Nanobody design against an HhH-GPD domain-containing protein

The target is an HhH-GPD domain-containing protein from Glycine subgen. Soja.

Target sequence: MSLLALLQDDKLEQESPEPVLDGLVRTVLSQNTTEANSQKAFASLKSSFPSWEHVLCAESKDVENVIRCGGLAPTKASCIKNVLRCLRERRGELCLEYLRDLSIDEIKAEISLVPKW

Starting nanobody, numbered sequentially along the chain and not by an antibody scheme: QVQLQESGGGLVQAGGSLRLSCAASGSISSLDALGWYRQAPGKLRELVAAITKSDLLGYADSVKGRFTISRDNAKNTVYLQMNSLKAEDTAVYYCNAAREEGGRLLDYWGQGTQVTVSS

A model of the two together, with the target as the first chain:
Amino acid sequence: MSLLALLQDDKLEQESPEPVLDGLVRTVLSQNTTEANSQKAFASLKSSFPSWEHVLCAESKDVENVIRCGGLAPTKASCIKNVLRCLRERRGELCLEYLRDLSIDEIKAEISLVPKW
Amino acid sequence: QVQLQESGGGLVQAGGSLRLSCAASGSISSLDALGWYRQAPGKLRELVAAITKSDLLGYADSVKGRFTISRDNAKNTVYLQMNSLKAEDTAVYYCNAAREEGGRLLDYWGQGTQVTVSS
């Protein structure tokens, strides 16, 4: 599943205390698994790594081990780390809050310019 | 609250080595992560190396293979061994401790120690 498809939903427009990046990772973890297993994988990720910077800096196999209950762990870990790496390279910080201020069309344009997403 | 005090910074020639220490005022075994950040002039503070309470390690790509983080729980101290230093490693290095409490991340910071790498 493309990360572009995940960003076509209204999730970025809802009034939520959850950071946009957290929601994106949660969506990646929900692919091809149950809601219960994806929530367990997300909780395990958050309890094992205090921040997304820690996840970015961790070895991929350690991230895989932490999220393995959600299935497809190598693919999901690679996807998460690639998003984090691209975000740091493009914006210098691991934050997607600026997307809340963009229209859906602007969001699609933003992510289509980053071929590694 | 945890208080952190860094030591070991200084001036070193390129290619040299330096070991940073960070002493904590309380037990470090209950903290969710310990690590080192750095900030060079005009740049954002970046995570350099971290160790979680489950002993998962992380390193910035720019320091992998040259820097090693470790800790001694009995001494409540975390270390950063820095080898093969380069000019771009020049920065203020900050010890950091993180604790998750009620879904929030609480950070504790040392005052920083200057590392300067001369050519």

All structures and binding effects described here are computed, and only experiments could confirm them.

Round 1 makes the mutation L57I in the binder's CDR2, and computed binding goes up. Leucine and isoleucine both sit at the fringe of the interface, only grazing target Ala58, Glu59 and Asp62, so the contacts do not explain the gain. The Ile57 variant replaces the starting design as the reference, the running best on which each new round builds and against which it is judged.

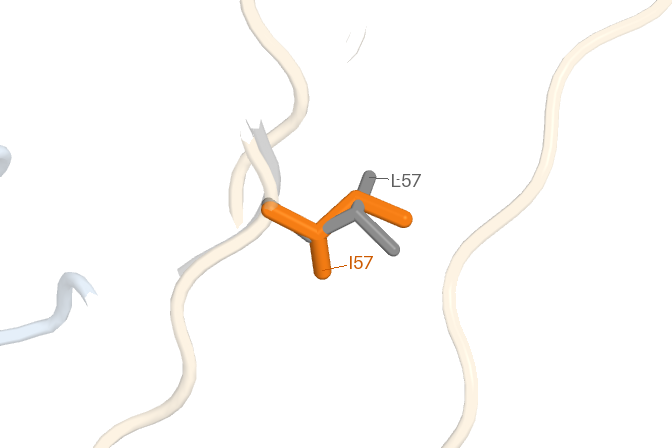
L57I, with no target residue near enough to draw; close-ups show the old side chain in gray, the new one in orange and target residues in blue. Here and below, any dashes link polar atoms that lie close in one sampled model; the discussion ignores those that don't recur across predictions.

Round 2 combines A50R in CDR2 with L105W in CDR3 and ranks far worse. In the reference, binder Ala50 lightly touches target His54, and binder Leu105 rests against target Pro50. The variant cannot be placed on the target with confidence. Both replacements are much bulkier, so crowding is plausible, but either could be responsible. Neither is kept.

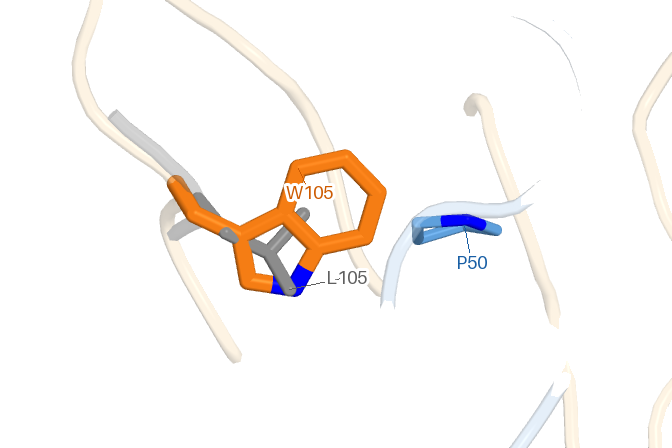
L105W beside target Pro50, with the variant laid onto the reference pose.

In round 3, D32L and A33S in CDR1 come out far ahead in the prediction. Binder Asp32 only brushes target Pro50, whereas Leu32 settles against it. A proline ring offers a nonpolar surface, which should suit leucine better than a charged carboxylate. Binder residue 33 contacts the same proline as either alanine or serine. The share of each mutation is unknown from this round, and both enter the reference.

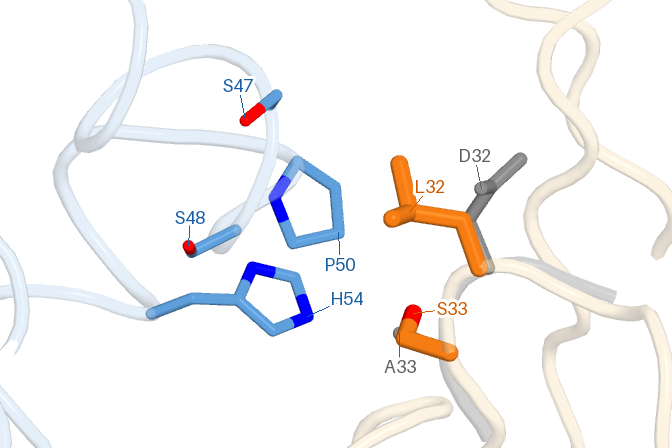
D32L and A33S with target Ser47, Ser48, Pro50 and His54.

Round 4 tries L32T together with L56S in CDR2, and computed binding goes down. Binder Thr32 still meets target Pro50, though with a smaller, more polar side chain. Binder Leu56 lies against target Phe49 and Asp62; Ser56 forms a hydrogen bond to Asp62 but gives up Phe49. The new bond may be poor compensation for the lost nonpolar contact, although Thr32 could also contribute. Both leucines stay.

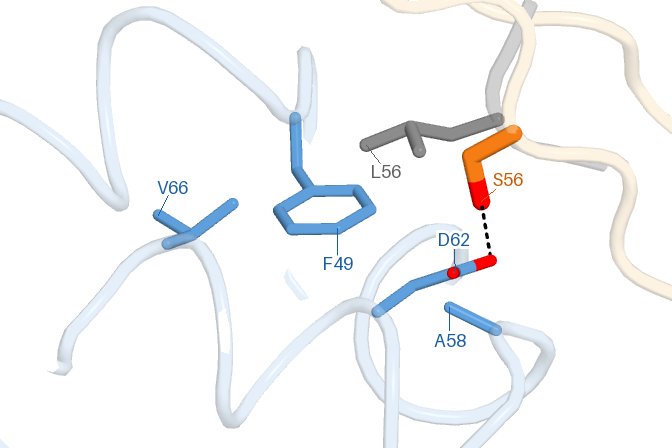
L56S with target Phe49, Ala58, Asp62 and Val66.

A50V, the only mutation in round 5, ranks far worse. Binder Ala50 has just a glancing contact with target His54, yet with valine there the complex has no reliable pose. Valine branches close to the backbone and may fit badly at this spot in CDR2. The reference keeps alanine.

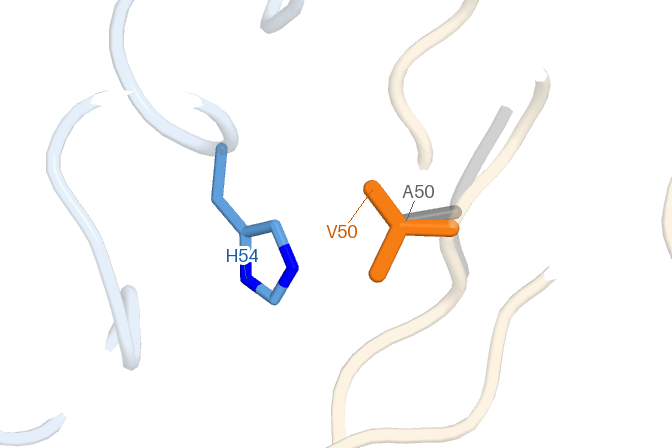
A50V next to target His54.

Round 6 pairs L32Y with L105M and comes out behind in the prediction. Binder Tyr32 keeps the Pro50 contact, spreads onto target Ser47 and Ser48, and hydrogen bonds to the backbone of target Lys46, Ser47 and Ser48. Meanwhile, binder Met105 makes no lasting contact, where Leu105 touches Pro50. That loss may outweigh the new bonds, or the bonds may add little over those the backbone can make with water. The pair is dropped.

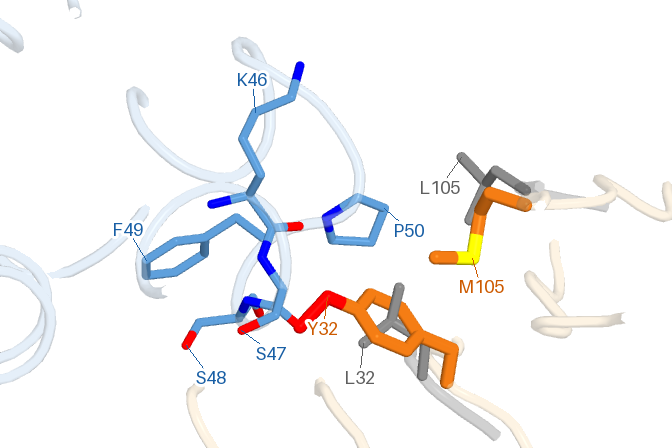
L32Y and L105M with the target stretch from Lys46 to Pro50.

With L32R and S33T in round 7, computed binding goes down sharply. Binder Arg32 leaves target Pro50 to lie against Ser47 and hydrogen bond to the backbone of Lys46 and Ser47. Binder Thr33 stays on Pro50, as serine does. Uncovering part of the proline may be costly, and so may threonine's extra methyl group. Again, added hydrogen bonds from position 32 do not bring a better rank, and the reference is unchanged.

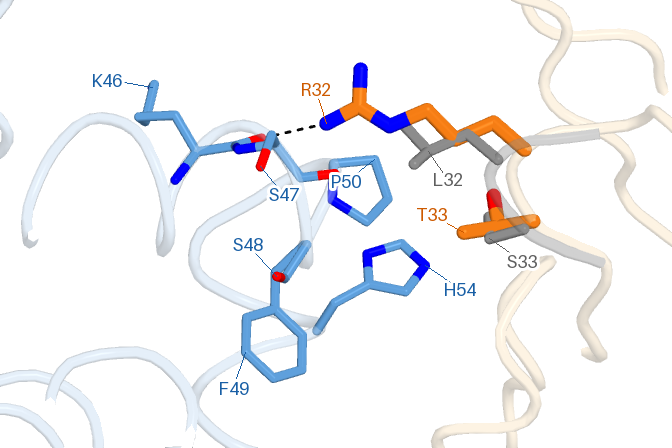
L32R and S33T with target Lys46 through Pro50 and His54.

Round 8 introduces A98P in CDR3, which ranks far worse. Binder residue 98 touches target Pro50 both before and after, but its surroundings change: binder Leu32 and Leu105 lose their hold on Pro50, while binder Ala50 closes up against target His54. Proline restricts the backbone and may reshape the base of CDR3, disturbing the cluster around the target's proline. It is not kept.

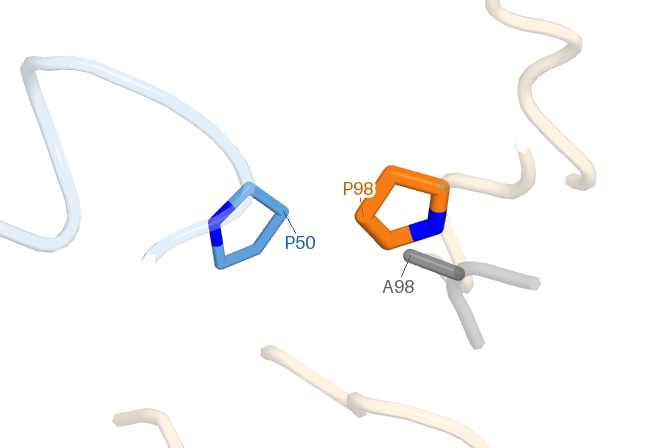
A98P beside target Pro50.

Round 9 puts A98L at the same position, and it falls far behind in the prediction. The contact of binder Ala98 with target Pro50 gives way to a complex with no trustworthy placement. Leucine's forked shape may be awkward here, though there are no dependable contacts to show it. Ala98 remains.

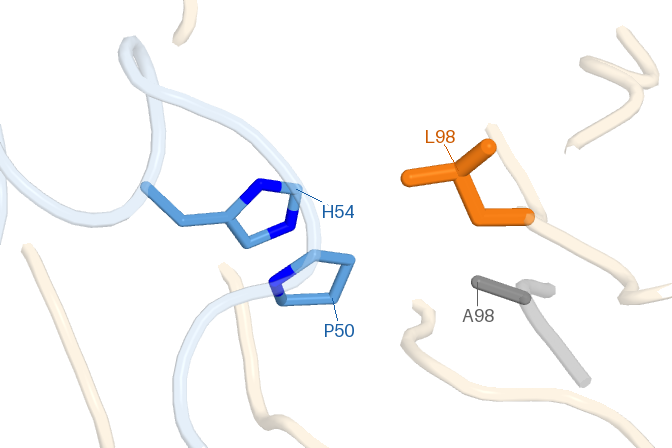
A98L with target Pro50 and His54.

Computed binding goes up with G58P, the CDR2 mutation of round 10. Binder Gly58 has no side chain and only skims target Cys57 and Ala58. Pro58 fits against both and also reaches target His54. Its ring supplies nonpolar surface and may steady the backbone next to binder Tyr59, which has a main-chain hydrogen bond to target Cys57. Pro58 joins the reference.

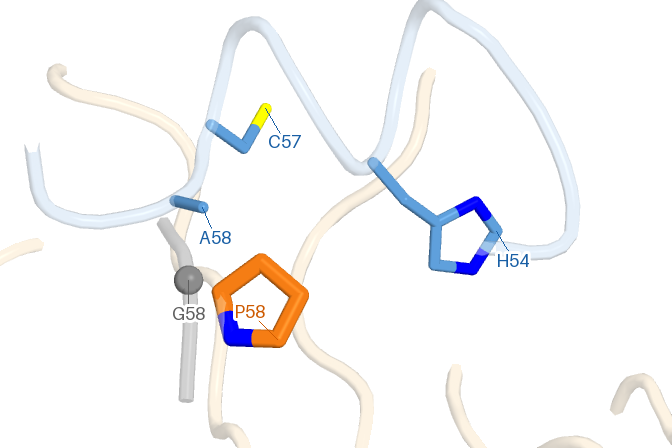
G58P with target His54, Cys57 and Ala58.

Round 11 combines L56F with R99E in CDR3 and ranks far worse. In the reference, binder Leu56 contacts target Phe49 and Asp62, while binder Arg99 has no persistent partner on the target. The variant yields no confident placement, so the larger ring cannot be judged separately from the charge reversal. Neither mutation is taken forward from this round.

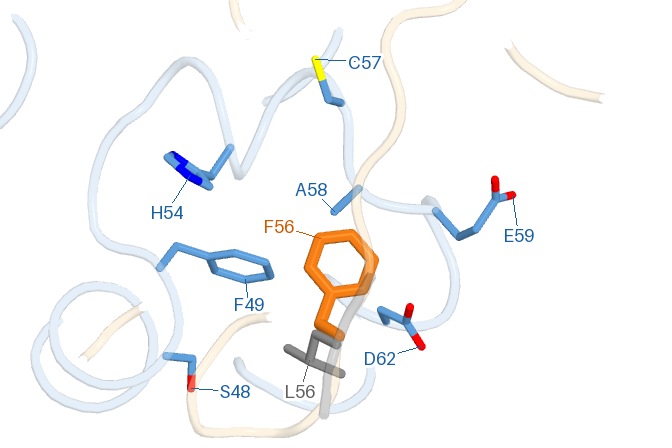
L56F near target Phe49, Asp62 and their neighbors, with the variant laid onto the reference pose.

Round 12 tests A98Y, and computed binding stays about level. Binder Tyr98 retains alanine's contact with target Pro50 and extends to His54. Since tyrosine is tolerated and leucine is not, size alone cannot be the limit; a flat ring may fit where a forked chain does not. The extra contact brings no clear gain, and the reference keeps Ala98.

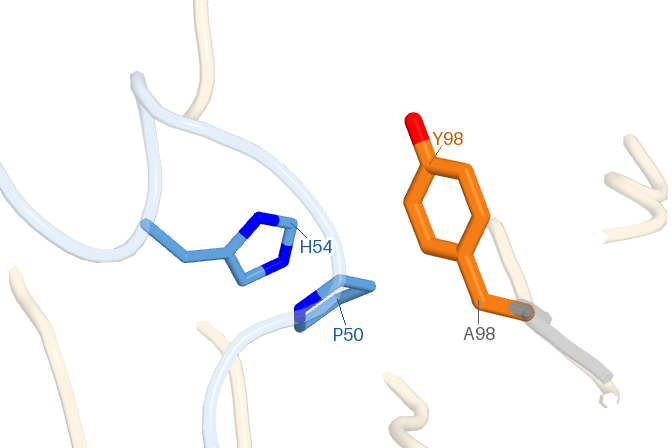
A98Y with target Pro50 and His54.

P58D, in round 13, comes out far behind in the prediction. Binder Pro58 sits against target His54, Cys57 and Ala58, and with aspartate in its place the pose becomes uncertain. The mutation removes the rigid ring and brings a negative charge toward a largely nonpolar patch near target Glu53 and Glu59, either of which could hurt. Pro58 is retained.

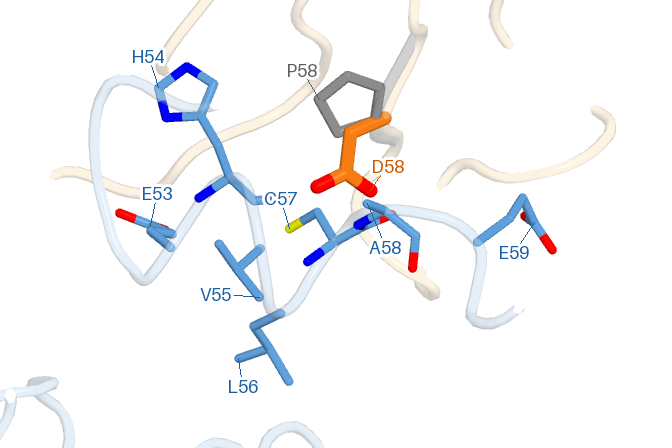
P58D against the target stretch from Glu53 to Glu59, with the variant laid onto the reference pose.

Round 14 makes L34V in CDR1 along with L56F, A98Y and E100R, and ranks better. Binder residue 34 has no regular target contact in either form. Binder Phe56 keeps leucine's contacts with target Phe49 and Asp62 and reaches on to Val66, a good setting for an aromatic ring. Binder Tyr98 again spans target Pro50 and His54. In CDR3, binder Arg100 donates a hydrogen bond to the backbone of target Lys46, where Glu100 has no stable contact.

All four mutations enter the reference, and none can be credited individually. Tyr98 alone makes little difference in round 12, so the gain probably involves the others. Phe56 is evidently acceptable in this setting, which casts suspicion on R99E in round 11, although the backgrounds differ.

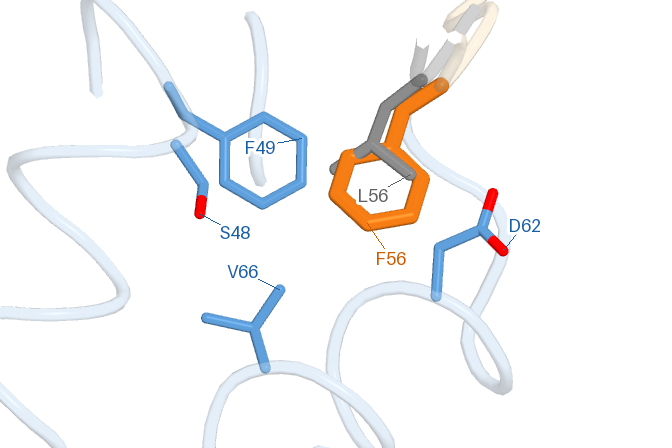
L56F with target Ser48, Phe49, Asp62 and Val66.

Round 15 enlarges two aromatic residues with F56W and Y98W, and computed binding goes down steeply. Binder Phe56 covers target Phe49, Asp62 and Val66, and binder Tyr98 covers Pro50 and His54, but neither tryptophan holds a consistent contact. The nanobody shifts on the target, losing the hydrogen bond from its framework Leu47 to the Glu53 backbone and the contacts of its Pro58 with Cys57 and Ala58. At least one of the double rings is probably too large for the original pose. Both are discarded.

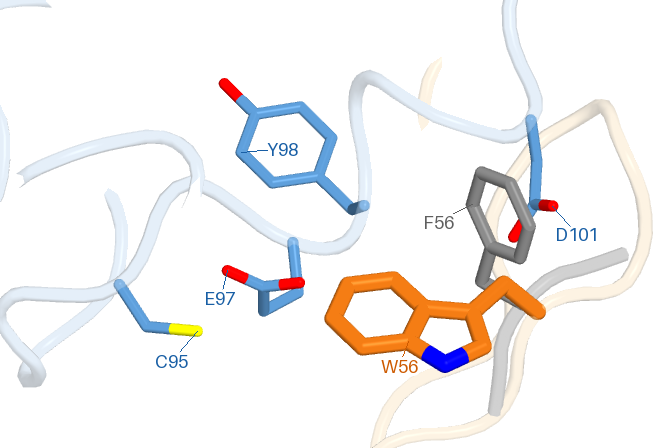
F56W with target Cys95, Glu97, Tyr98 and Asp101, with the old binder laid onto the new pose.

The set of S54P, F56G, R100E and E101L in round 16 ranks far worse. Binder positions 54 and 101 have no sustained target contact before or after. Binder Gly56 loses target Phe49 and Val66 and only just reaches Asp62. Binder Glu100 cannot donate arginine's hydrogen bond to the Lys46 backbone and merely grazes target Ser47. A new hydrogen bond appears between binder Ser33 and target His54, but the losses at 56 and 100 plausibly outweigh it. The reference stands.

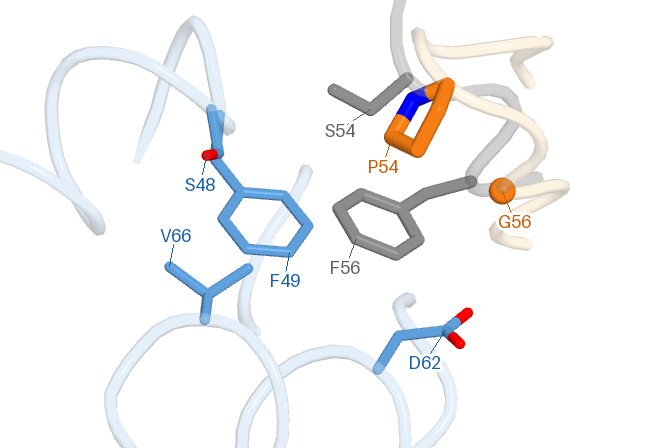
F56G and S54P with target Ser48, Phe49, Asp62 and Val66.

Round 17 applies L32M, S33R, R100K and L105D, and lands far behind in the prediction. In the reference, binder Leu32, Ser33 and Leu105 all surround target Pro50, and binder Arg100 bonds to the Lys46 backbone. No dependable pose emerges for the variant. Placing charged arginine and aspartate against the proline ring is a likely difficulty, though no mutation is isolated. None is kept.

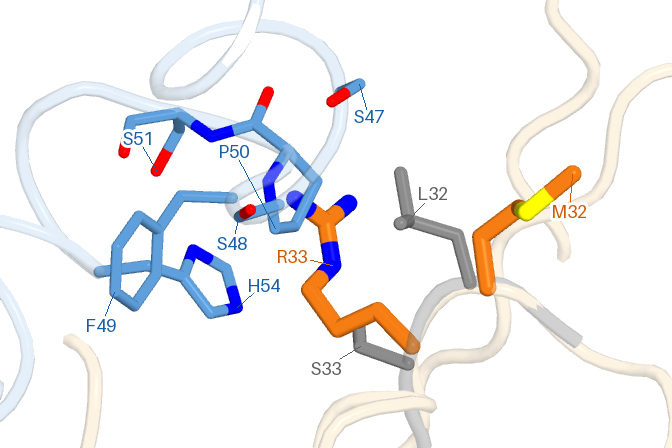
L32M and S33R with target Ser47 through Ser51 and His54, with the variant laid onto the reference pose.

Round 18 restores the starting residue with S33A, and computed binding goes down by a wide margin. Binder Ser33 lies against target Pro50, and removing just its hydroxyl leaves the complex without a reliable placement. Serine therefore matters in this background and may account for part of the round 3 gain. Its contacts do not show why, since alanine touches Pro50 in earlier designs. Ser33 stays.

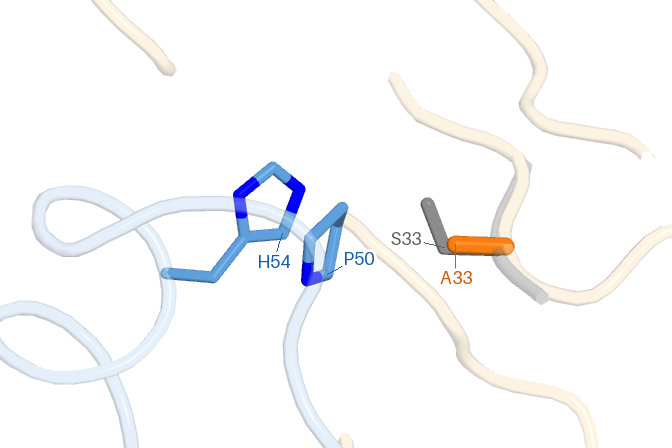
S33A with target Pro50 and His54, with the variant laid onto the reference pose.

In round 19, S33A accompanied by A50Y ranks far worse. This variant does have a defined pose: binder Ala33 touches target Pro50 as serine does, Tyr50 presses against the His54 that Ala50 only skims, and Leu32 gains a contact with target Ser48. Position 50 can thus hold a large ring, and S33A alone could account for the poor rank. The pair is not adopted.

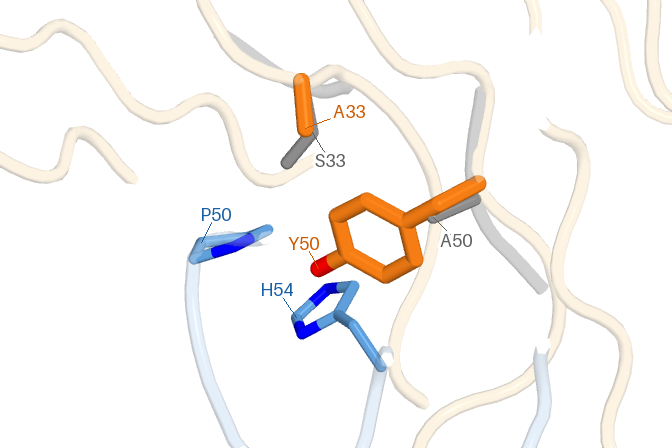
S33A and A50Y with target Pro50 and His54.

The overall best is the round 14 design, which carries D32L, A33S, L34V, L56F, L57I, G58P, A98Y and E100R. It ranks far better than the starting nanobody, and its interface is predicted with confidence.

Final sequence: QVQLQESGGGLVQAGGSLRLSCAASGSISSLLSVGWYRQAPGKLRELVAAITKSDFIPYADSVKGRFTISRDNAKNTVYLQMNSLKAEDTAVYYCNAYRREGGRLLDYWGQGTQVTVSS

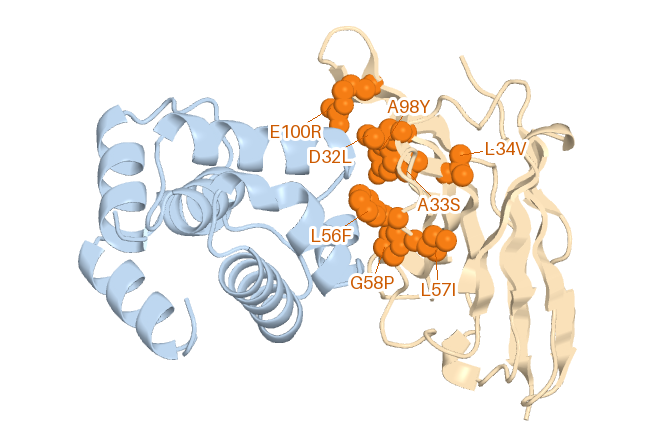
The whole final complex, with the target in pale blue, the binder in pale orange and the side chains that differ from the start as orange spheres.

The predictions favor a binder that surrounds target Pro50 with uncharged side chains: leucines at 32 and 105, a small serine at 33, and alanine or tyrosine at 98. Ser33 is supported by a single mutation, while the leucines are tested only in combinations. The target patch of Phe49, Asp62 and Val66 appears to suit a hydrophobic residue at binder position 56, with phenylalanine in the best design and Thr52 also touching Phe49. The predictions also prefer isoleucine to leucine at binder position 57, and proline at 58 against target Cys57 and Ala58.

Around these contacts, the modelled complex has binder Leu47 lying on target Glu53, His54 and Cys57 and bonding to the Glu53 backbone. Binder Tyr59 pairs its main chain with target Cys57, binder Arg100 bonds to the Lys46 backbone, and framework Lys64 forms a salt bridge with target Glu59. Of these binder residues, only position 100 is varied.

The predictions argue against valine at binder position 50, aspartate at 58, proline or leucine at 98, and a return to alanine at 33. With less certainty, because the mutations come in groups, they disfavor charged residues facing target Pro50, very small residues at 56, tryptophans at 56 and 98 together, and trading nonpolar contact for extra hydrogen bonds.